# Designing a nanobody against a DNA-binding protein

The target, a DNA-binding protein or one domain of it: MNDLMIQMLDQFEAGLMDRTMKVMHVVTDEKYRFPLELNKSQCALMLLGTKDTGTFDERFNCHKDFPRIPNAREKYPRDEVIEWYHKNWQRTVI

The starting nanobody binder, numbered sequentially along its chain: QVQLVESGGGLVQAEGSLRLSCLVSGDISSYYYMGWYRQAPGKQREFVARISSDGDTNYADSVRGRFTISKDNSKKTLYLQMGSLQPEDTAVYYCRLPSGTGYWGQGTQVTVSS

The predicted pose of the binder on its target:
Amino acid sequence: MNDLMIQMLDQFEAGLMDRTMKVMHVVTDEKYRFPLELNKSQCALMLLGTKDTGTFDERFNCHKDFPRIPNAREKYPRDEVIEWYHKNWQRTVI
Amino acid sequence: QVQLVESGGGLVQAEGSLRLSCLVSGDISSYYYMGWYRQAPGKQREFVARISSDGDTNYADSVRGRFTISKDNSKKTLYLQMGSLQPEDTAVYYCRLPSGTGYWGQGTQVTVSS
Repeated sequence: MNDLMIQMLDQFEAGLMDRTMKVMHVVTDEKYRFPLELNKSQCALMLLGTKDTGTFDERFNCHKDFPRIPNAREKYPRDEVIEWYHKNWQRTVI
Repeated sequence: QVQLVESGGGLVQAEGSLRLSCLVSGDISSYYYMGWYRQAPGKQREFVARISSDGDTNYADSVRGRFTISKDNSKKTLYLQMGSLQPEDTAVYYCRLPSGTGYWGQGTQVTVSS
């Protein structure tokens, strides 16, 4: 197989891999599992893997800066919660 | 630095009432909740009640309808009004600011005799 044919096959495989990875990212993106506005149980499930709202209150919702939707009782903005966790997860450890 | 001082514990007859107080000093602006916990002899510490900065309250099922949590921001005081007390409510009651390291008071003994 000559060098040009090998180069064309490599470029084709790279393009196919890139498209496959983009589709897999969309299919596996966890934001498709939860609505943009969460109730307390959904927020607990997203952060903890269980609907343990007591642990959610003790570890996350106890922080004054934890994201909450204003004027809505026990409603939480999904994407802002995810960002808060990325920046603040160490503050939630016992 | 935050300090929590409980008071109001004591001996009370079954079906009686008692009000616990927790005096809070220091900067608590970063805390959303204030709460009460208790520890009975030989048992693990358990949640009793909490109140949020927005005034939302939560109670353990074992005390719902009998206990009322409240706060007075001008006096920097958290209260627990305990009614219809039973012997199983006997415990050391602690005031707490939940968070990472958290803050705990020293505790106040409540004993309910039959």

All structures and binding effects here are computed, so experiments might show something different.

## Round 1: p.Ser53Gly and p.Gly100Phe

The starting design is the first reference. Its Ser53, in CDR2, rests against target Lys64, while Gly100, in CDR3, grazes target His63, Arg91, Val93 and Ile94. Replacing them with glycine and phenylalanine puts the variant far behind in the prediction. No reliable binding pose emerges. Either the lost serine contact or the bulky new ring could be responsible.

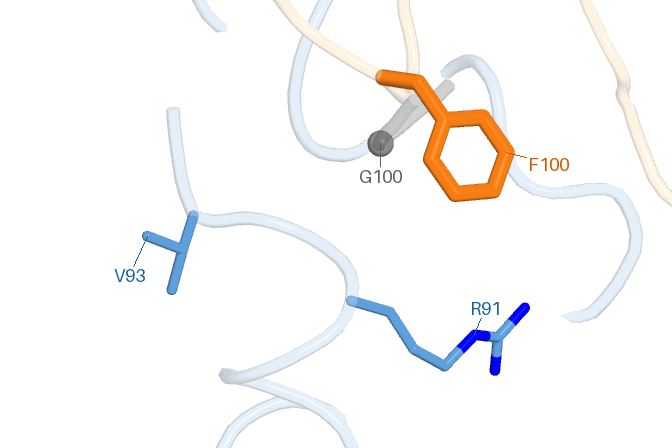
Change p.Gly100Phe near target Arg91 and Val93, with the old side chain gray, the new one orange and target residues blue. Here and below, any dashes link polar atoms that lie close in one sampled model; the description keeps to bonds found in a majority of the models.

## Round 2: p.Asp56Gly

Binder Asp56, in CDR2, only brushes target Arg73. The glycine variant ranks worse than the reference. Gly56 makes no lasting contact, which suggests that even a marginal side chain is useful here, perhaps through attraction to the arginine or by limiting loop flexibility.

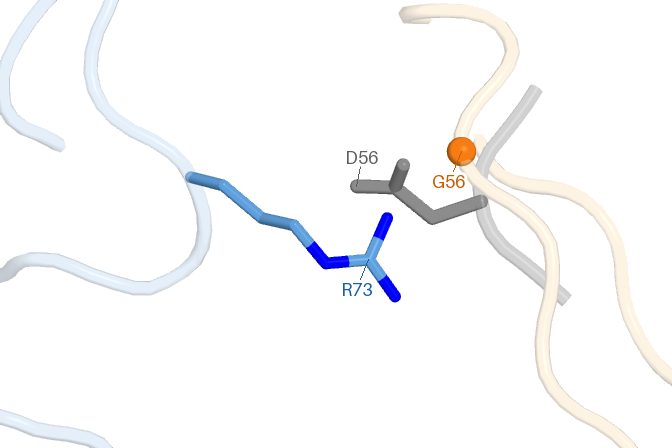
Change p.Asp56Gly beside target Arg73.

## Round 3: p.Gly100Pro

Binder Gly100, with its faint contacts to target His63, Arg91, Val93 and Ile94, becomes proline. The calculation favors this change, and the variant becomes the reference. Pro100 packs against target Arg59, Thr92 and Ile94, and binder Arg50 gains packing against target Asp57. The compact ring probably supplies nonpolar surface that glycine lacks while also stiffening CDR3.

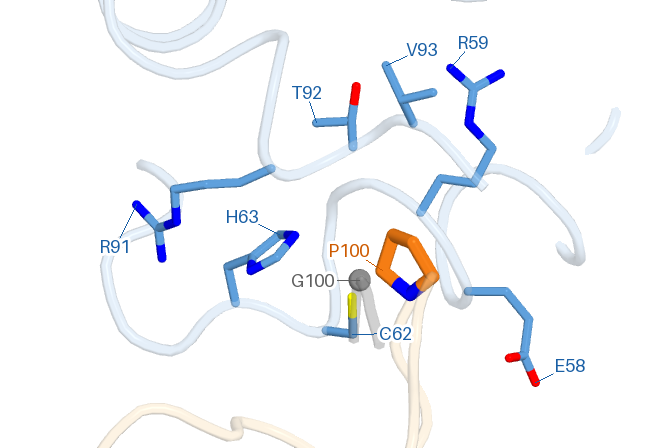
Change p.Gly100Pro among target Glu58, Arg59, Cys62, His63, Arg91, Thr92 and Val93.

## Round 4: p.Ser53Asp and p.Asp56Ile

In the reference's CDR2, Ser53 lies against target Lys64 and Asp56 has no persistent contact. With aspartate at 53 and isoleucine at 56, the design comes out ahead in the prediction, and both changes are carried forward in the new reference.

Asp53 keeps the packing and adds a salt bridge to Lys64. Ile56 settles against target Arg73 and Glu74, whose side chains have nonpolar stems beneath their charged tips. Both contacts plausibly help, but this round cannot divide the credit.

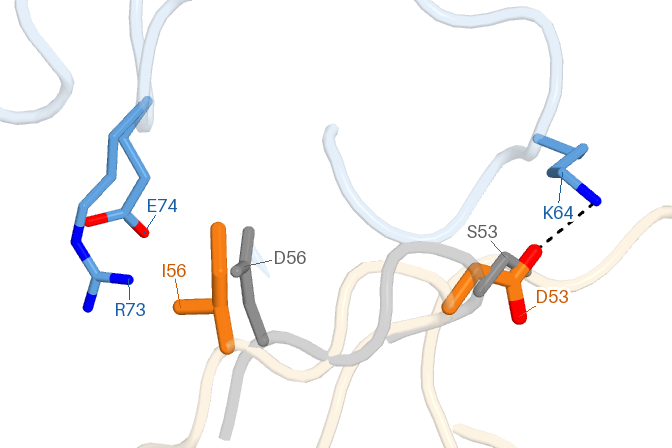
Changes p.Ser53Asp and p.Asp56Ile with target Lys64, Arg73 and Glu74.

## Round 5: p.Tyr33Asn

Binder Tyr33, in CDR1, now hydrogen-bonds to target Lys40, Asp57 and Asn61 and packs against Asp57, Asn61 and Cys62. Asparagine in its place is predicted to bind much worse. The variant has no dependable pose. Although asparagine can form hydrogen bonds, it probably lacks the reach and broad packing face needed along this helical surface.

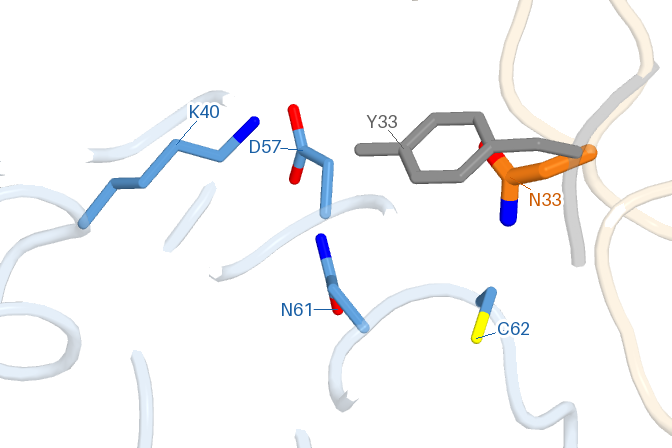
Change p.Tyr33Asn, overlaid on the reference pose, with target Lys40, Asp57, Asn61 and Cys62.

## Round 6: p.Ser30Thr and p.Ser99Tyr

Binder Ser30, in CDR1, shares a backbone-to-backbone hydrogen bond with target Lys64, and Ser99, in CDR3, lightly touches target Glu58 and Cys62. The variant with threonine and tyrosine scores far below the reference.

Thr30 only grazes Lys64, while Tyr99 packs against target Cys62 and His63. Elsewhere, binder Tyr33 loses its bond to Lys40, binder Arg96 its salt bridge to Glu58, and binder Pro100 its packing on Arg59. The new ring may gain its contacts by displacing established ones, although threonine could also contribute.

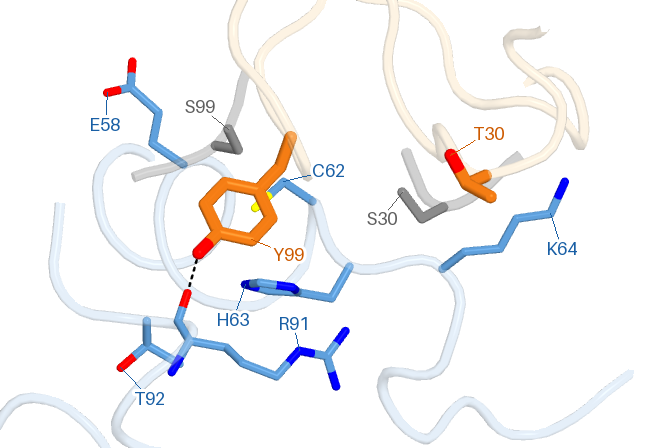
Changes p.Ser99Tyr and p.Ser30Thr with target Glu58, Cys62, His63, Lys64, Arg91 and Thr92.

## Round 7: p.Tyr33Trp

Tryptophan replaces binder Tyr33, the hydrogen-bond partner of target Lys40, Asp57 and Asn61. The calculation strongly disfavors it. Trp33 still packs against target Asp57 and Cys62 and bonds to the Asn61 backbone, but the bonds to Lys40 and Asp57 vanish, and binder Tyr32 stops packing on target Lys64. An aromatic ring alone seems insufficient: the site appears to need tyrosine's shape and hydroxyl.

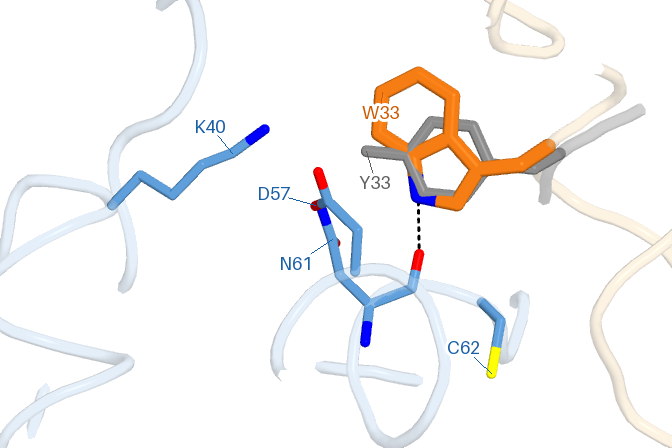
Change p.Tyr33Trp with target Lys40, Asp57, Asn61 and Cys62.

## Round 8: p.Tyr32Asn and p.Pro100Lys

Binder Tyr32, in CDR1, packs against target Asn61, Cys62, Lys64 and Arg68 and bonds backbone to backbone with Cys62. Binder Pro100 sits against target Arg59, Thr92, Val93 and Ile94. Changing them to asparagine and lysine ranks far worse.

Asn32 retains the Cys62 contacts and bonds to the Asn61 backbone, but no longer packs on Lys64 or Arg68. Lys100 merely skims target Gln90, Arg91 and Val93, and binder Tyr33 loses its Lys40 bond. Reduced packing at both sites is a likely cause.

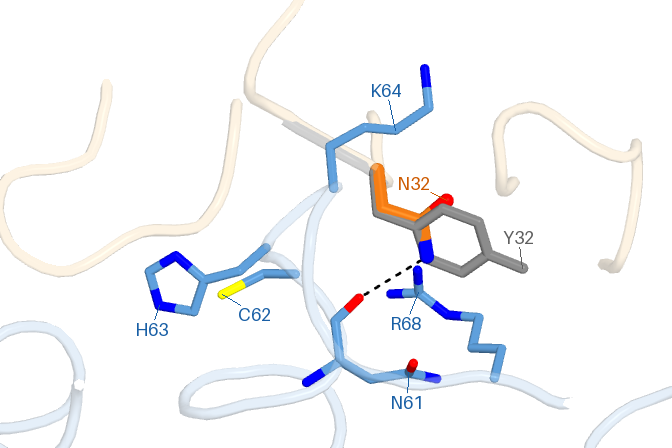
Change p.Tyr32Asn with target Asn61, Cys62, His63, Lys64 and Arg68.

## Round 9: p.Asp53Gly and p.Asn58Thr

In binder CDR2, Asp53 forms the salt bridge to target Lys64, and Asn58 lies at the fringe of target Lys40 and Asp57. With glycine and threonine, the design falls behind in the prediction. Neither new residue holds a steady contact. The missing salt bridge is the likelier explanation, though its effect is not isolated.

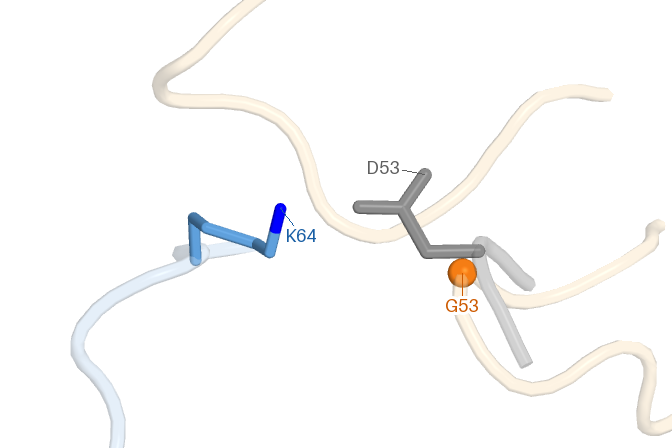
Change p.Asp53Gly beside target Lys64.

## Round 10: p.Ser29Arg and p.Ser99Tyr

Binder Ser29, in CDR1, brushes target Lys64, and binder Ser99 brushes target Glu58 and Cys62. Arginine and tyrosine at these positions score far below the reference.

Arg29 gains a backbone hydrogen bond with Lys64, and Tyr99 packs against target Cys62 and Ile94. However, binder Tyr33 loses its Lys40 bond, and binder Pro100 comes away from Arg59 and Thr92. The resemblance to round 6 points to crowding by Tyr99, although it is not tested alone.

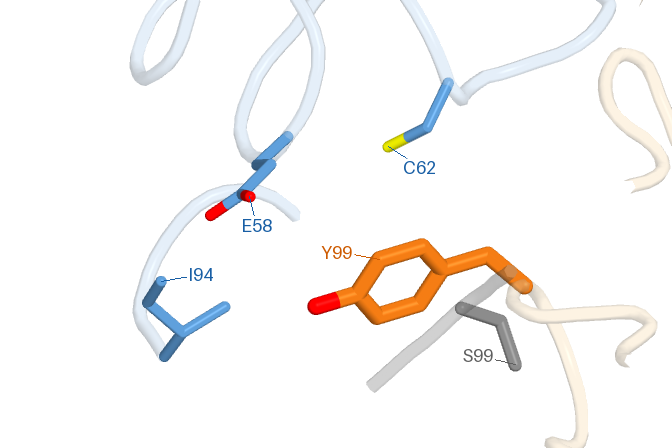
Change p.Ser99Tyr with target Glu58, Cys62 and Ile94, the reference binder overlaid on the new pose.

## Round 11: p.Ser29Asn and p.Tyr33Lys

Asparagine replaces binder Ser29, at the edge of target Lys64, and lysine replaces binder Tyr33, which spans target Lys40, Asp57, Asn61 and Cys62. Predicted binding is much worse. No convincing pose is found. Lysine might pair with Asp57, but it lacks a ring and brings positive charge near Lys40. Losing tyrosine could explain the result without any effect from position 29.

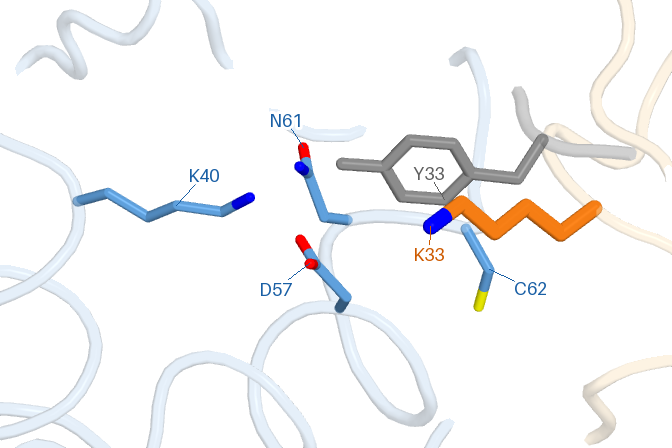
Change p.Tyr33Lys with target Lys40, Asp57, Asn61 and Cys62.

## Round 12: p.Arg50Tyr

Binder Arg50, in CDR2, packs against target Asp57 and forms salt bridges with Asp57 and Glu58. Tyrosine here is disfavored by the calculation. Tyr50 keeps the packing and hydrogen-bonds to target Lys40 and Asp57, while binder Tyr33 loses its own Lys40 bond. Neutral hydrogen bonds apparently do not make up for a positive charge beside these acidic residues.

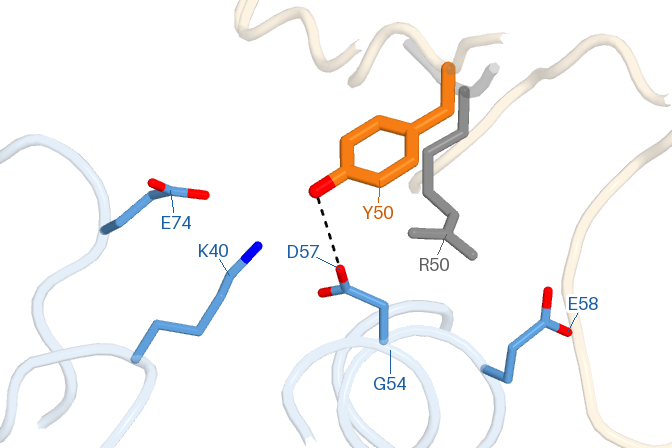
Change p.Arg50Tyr with target Lys40, Gly54, Asp57, Glu58 and Glu74.

## Round 13: p.Ile56Gly and p.Pro100Gly

Binder Ile56 leans on target Arg73 and Glu74, and binder Pro100 on target Arg59, Thr92, Val93 and Ile94. Glycine at both positions comes out far behind in the prediction.

Gly56 only grazes Arg73, and Gly100 makes faint contact with target Cys62, Arg91, Val93 and Ile94. Binder Tyr32 also loses its packing on Lys64, Tyr33 its bond to Lys40, and Arg50 its packing on Asp57. Removing both side chains seems to loosen the wider interface.

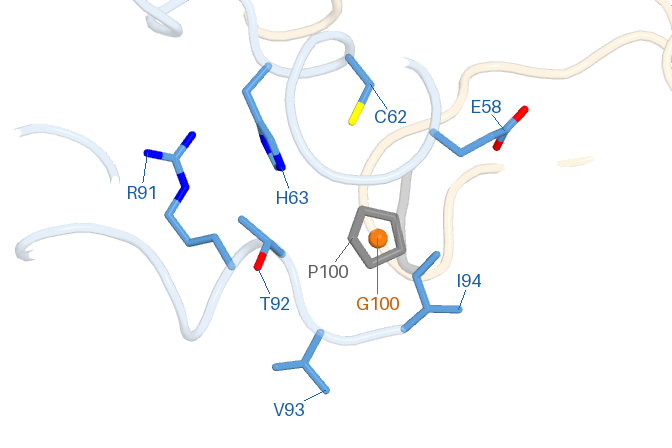
Change p.Pro100Gly with target Glu58, Cys62, His63, Arg91, Thr92, Val93 and Ile94.

## Round 14: p.Tyr31Val and p.Asp53Arg

Binder Tyr31, in CDR1, scarcely touches target Cys62 and Lys64, whereas binder Asp53 pairs with the charge of Lys64. The variant with valine and arginine ranks far worse. Its placement on the target is uncertain. Arginine would be expected to repel Lys64, but the loss of Tyr31 may matter too.

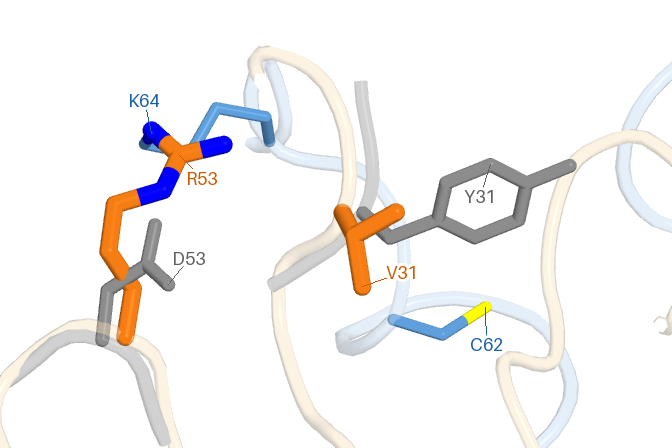
Changes p.Asp53Arg and p.Tyr31Val, overlaid on the reference pose, with target Cys62 and Lys64.

## Round 15: p.Ser29Ile and p.Tyr33Leu

Binder Ser29, marginally in contact with target Lys64, becomes isoleucine, and binder Tyr33, bonded to target Lys40, Asp57 and Asn61, becomes leucine. The calculation strongly disfavors the pair. Again no trustworthy pose results. Leucine's side chain cannot form hydrogen bonds, which fits the apparent need for tyrosine, while the effect of Ile29 remains unknown.

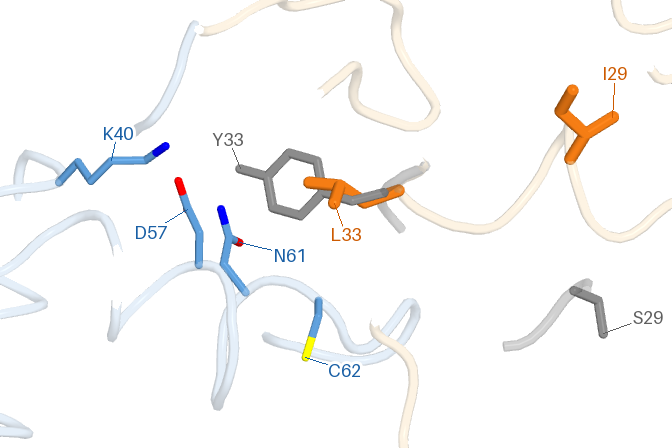
Changes p.Tyr33Leu and p.Ser29Ile, overlaid on the reference pose, with target Lys40, Asp57, Asn61 and Cys62.

## Round 16: p.Ser30Asn and p.Pro100Asn

Binder Ser30 bonds through its backbone to target Lys64, and binder Pro100 packs against target Arg59, Thr92, Val93 and Ile94. With asparagine at both, the design scores about level with the reference, which is retained.

Asn30 preserves the backbone bond. Asn100 packs against target Arg91 and hydrogen-bonds to its backbone. This polar contact may substitute for proline's packing, although the two changes could also offset each other.

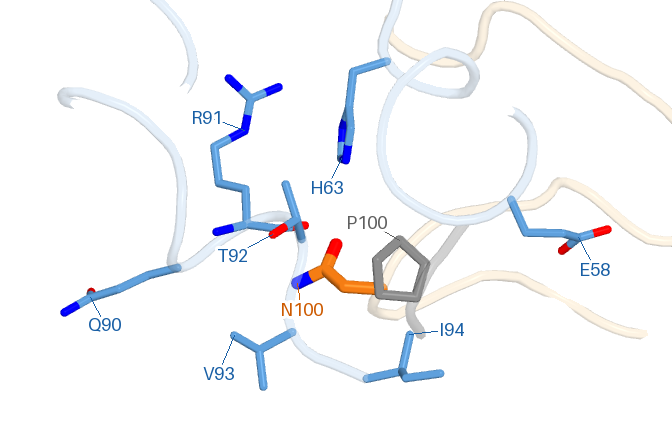
Change p.Pro100Asn with target Glu58, His63, Gln90, Arg91, Thr92, Val93 and Ile94.

## Round 17: p.Tyr31Ile and p.Pro98Leu

Binder Tyr31 makes only glancing contact with target Cys62 and Lys64, as does Pro98, in CDR3, with target Glu58 and Cys62. Isoleucine and leucine in their places are predicted to bind much worse. No reliable pose is obtained. Such slight contacts do not explain the result, and either original residue may help shape its loop.

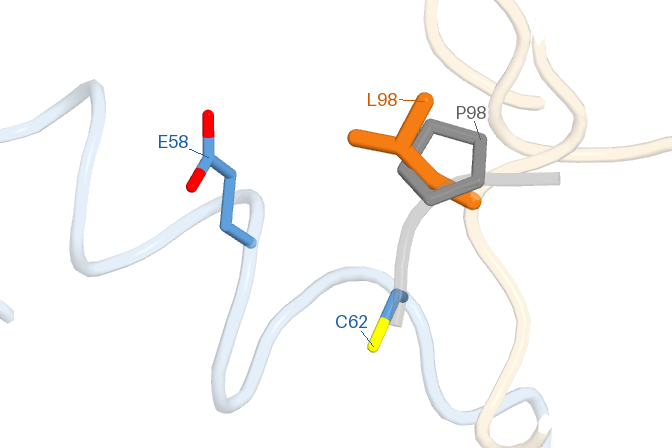
Change p.Pro98Leu with target Glu58 and Cys62.

## Round 18: p.Ile56Val

Binder Ile56, resting on target Arg73 and Glu74, is shortened to valine. The variant scores below the reference. Val56 packs against the same residues, so the contacts alone do not account for the difference. Isoleucine's extra carbon may simply fill the space better.

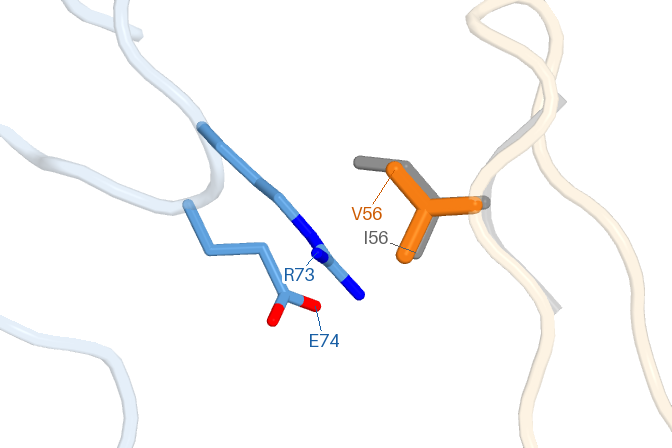
Change p.Ile56Val with target Arg73 and Glu74.

## Round 19: p.Pro100Gly

Binder Pro100, packed against target Arg59, Thr92, Val93 and Ile94, reverts to glycine with no accompanying change. This ranks worse than the reference. Gly100 only skims target Arg91, Val93 and Ile94, supporting the inference that proline contributes packing and rigidity. The drop is smaller than in round 13, which suggests that Ile56 makes its own contribution.

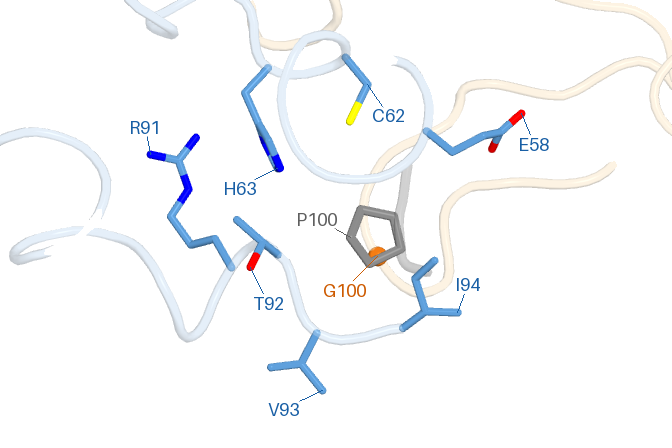
Change p.Pro100Gly with target Glu58, Cys62, His63, Arg91, Thr92, Val93 and Ile94.

## The final design and what the target wants

The best design is the reference from round 4, carrying p.Ser53Asp, p.Asp56Ile and p.Gly100Pro. It ranks far better than the start, and its interface is predicted with confidence.

Its sequence is: QVQLVESGGGLVQAEGSLRLSCLVSGDISSYYYMGWYRQAPGKQREFVARISDDGITNYADSVRGRFTISKDNSKKTLYLQMGSLQPEDTAVYYCRLPSPTGYWGQGTQVTVSS

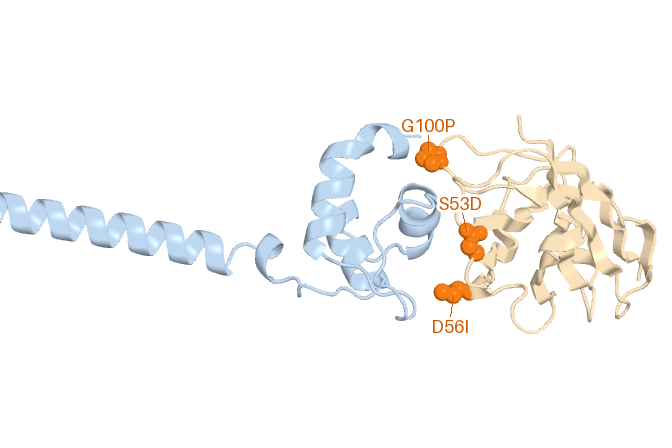
The final complex, with the target pale blue, the binder pale orange and side chains that differ from the start as orange spheres.

The predictions favor a binder anchored on the helical stretch around target Asp57, Glu58, Asn61 and Cys62. Binder position 33 calls for tyrosine, combining ring packing with hydrogen bonds, and position 50 prefers arginine's positive charge. Binder Arg96 and framework Tyr37 engage Glu58 by a salt bridge and a hydrogen bond, though neither is varied here. Binder Tyr32 and the backbone at position 30 extend the interface toward target Lys64.

Around this core, the predictions favor an acidic residue at binder position 53 facing Lys64, isoleucine at 56 against target Arg73 and Glu74, and a compact side chain at 100 beside target residues 91 to 94. Proline serves there, and asparagine may be an alternative.

The calculations argue against replacing binder Tyr33, shrinking Ile56 or leaving glycine at 100. With less certainty, because these changes come in pairs, they also discourage a small residue at 32, glycine or a positive charge at 53, bulky or long side chains at 99 and 100, and replacing Tyr31 or Pro98. A new contact appears worthwhile only when the established ones survive.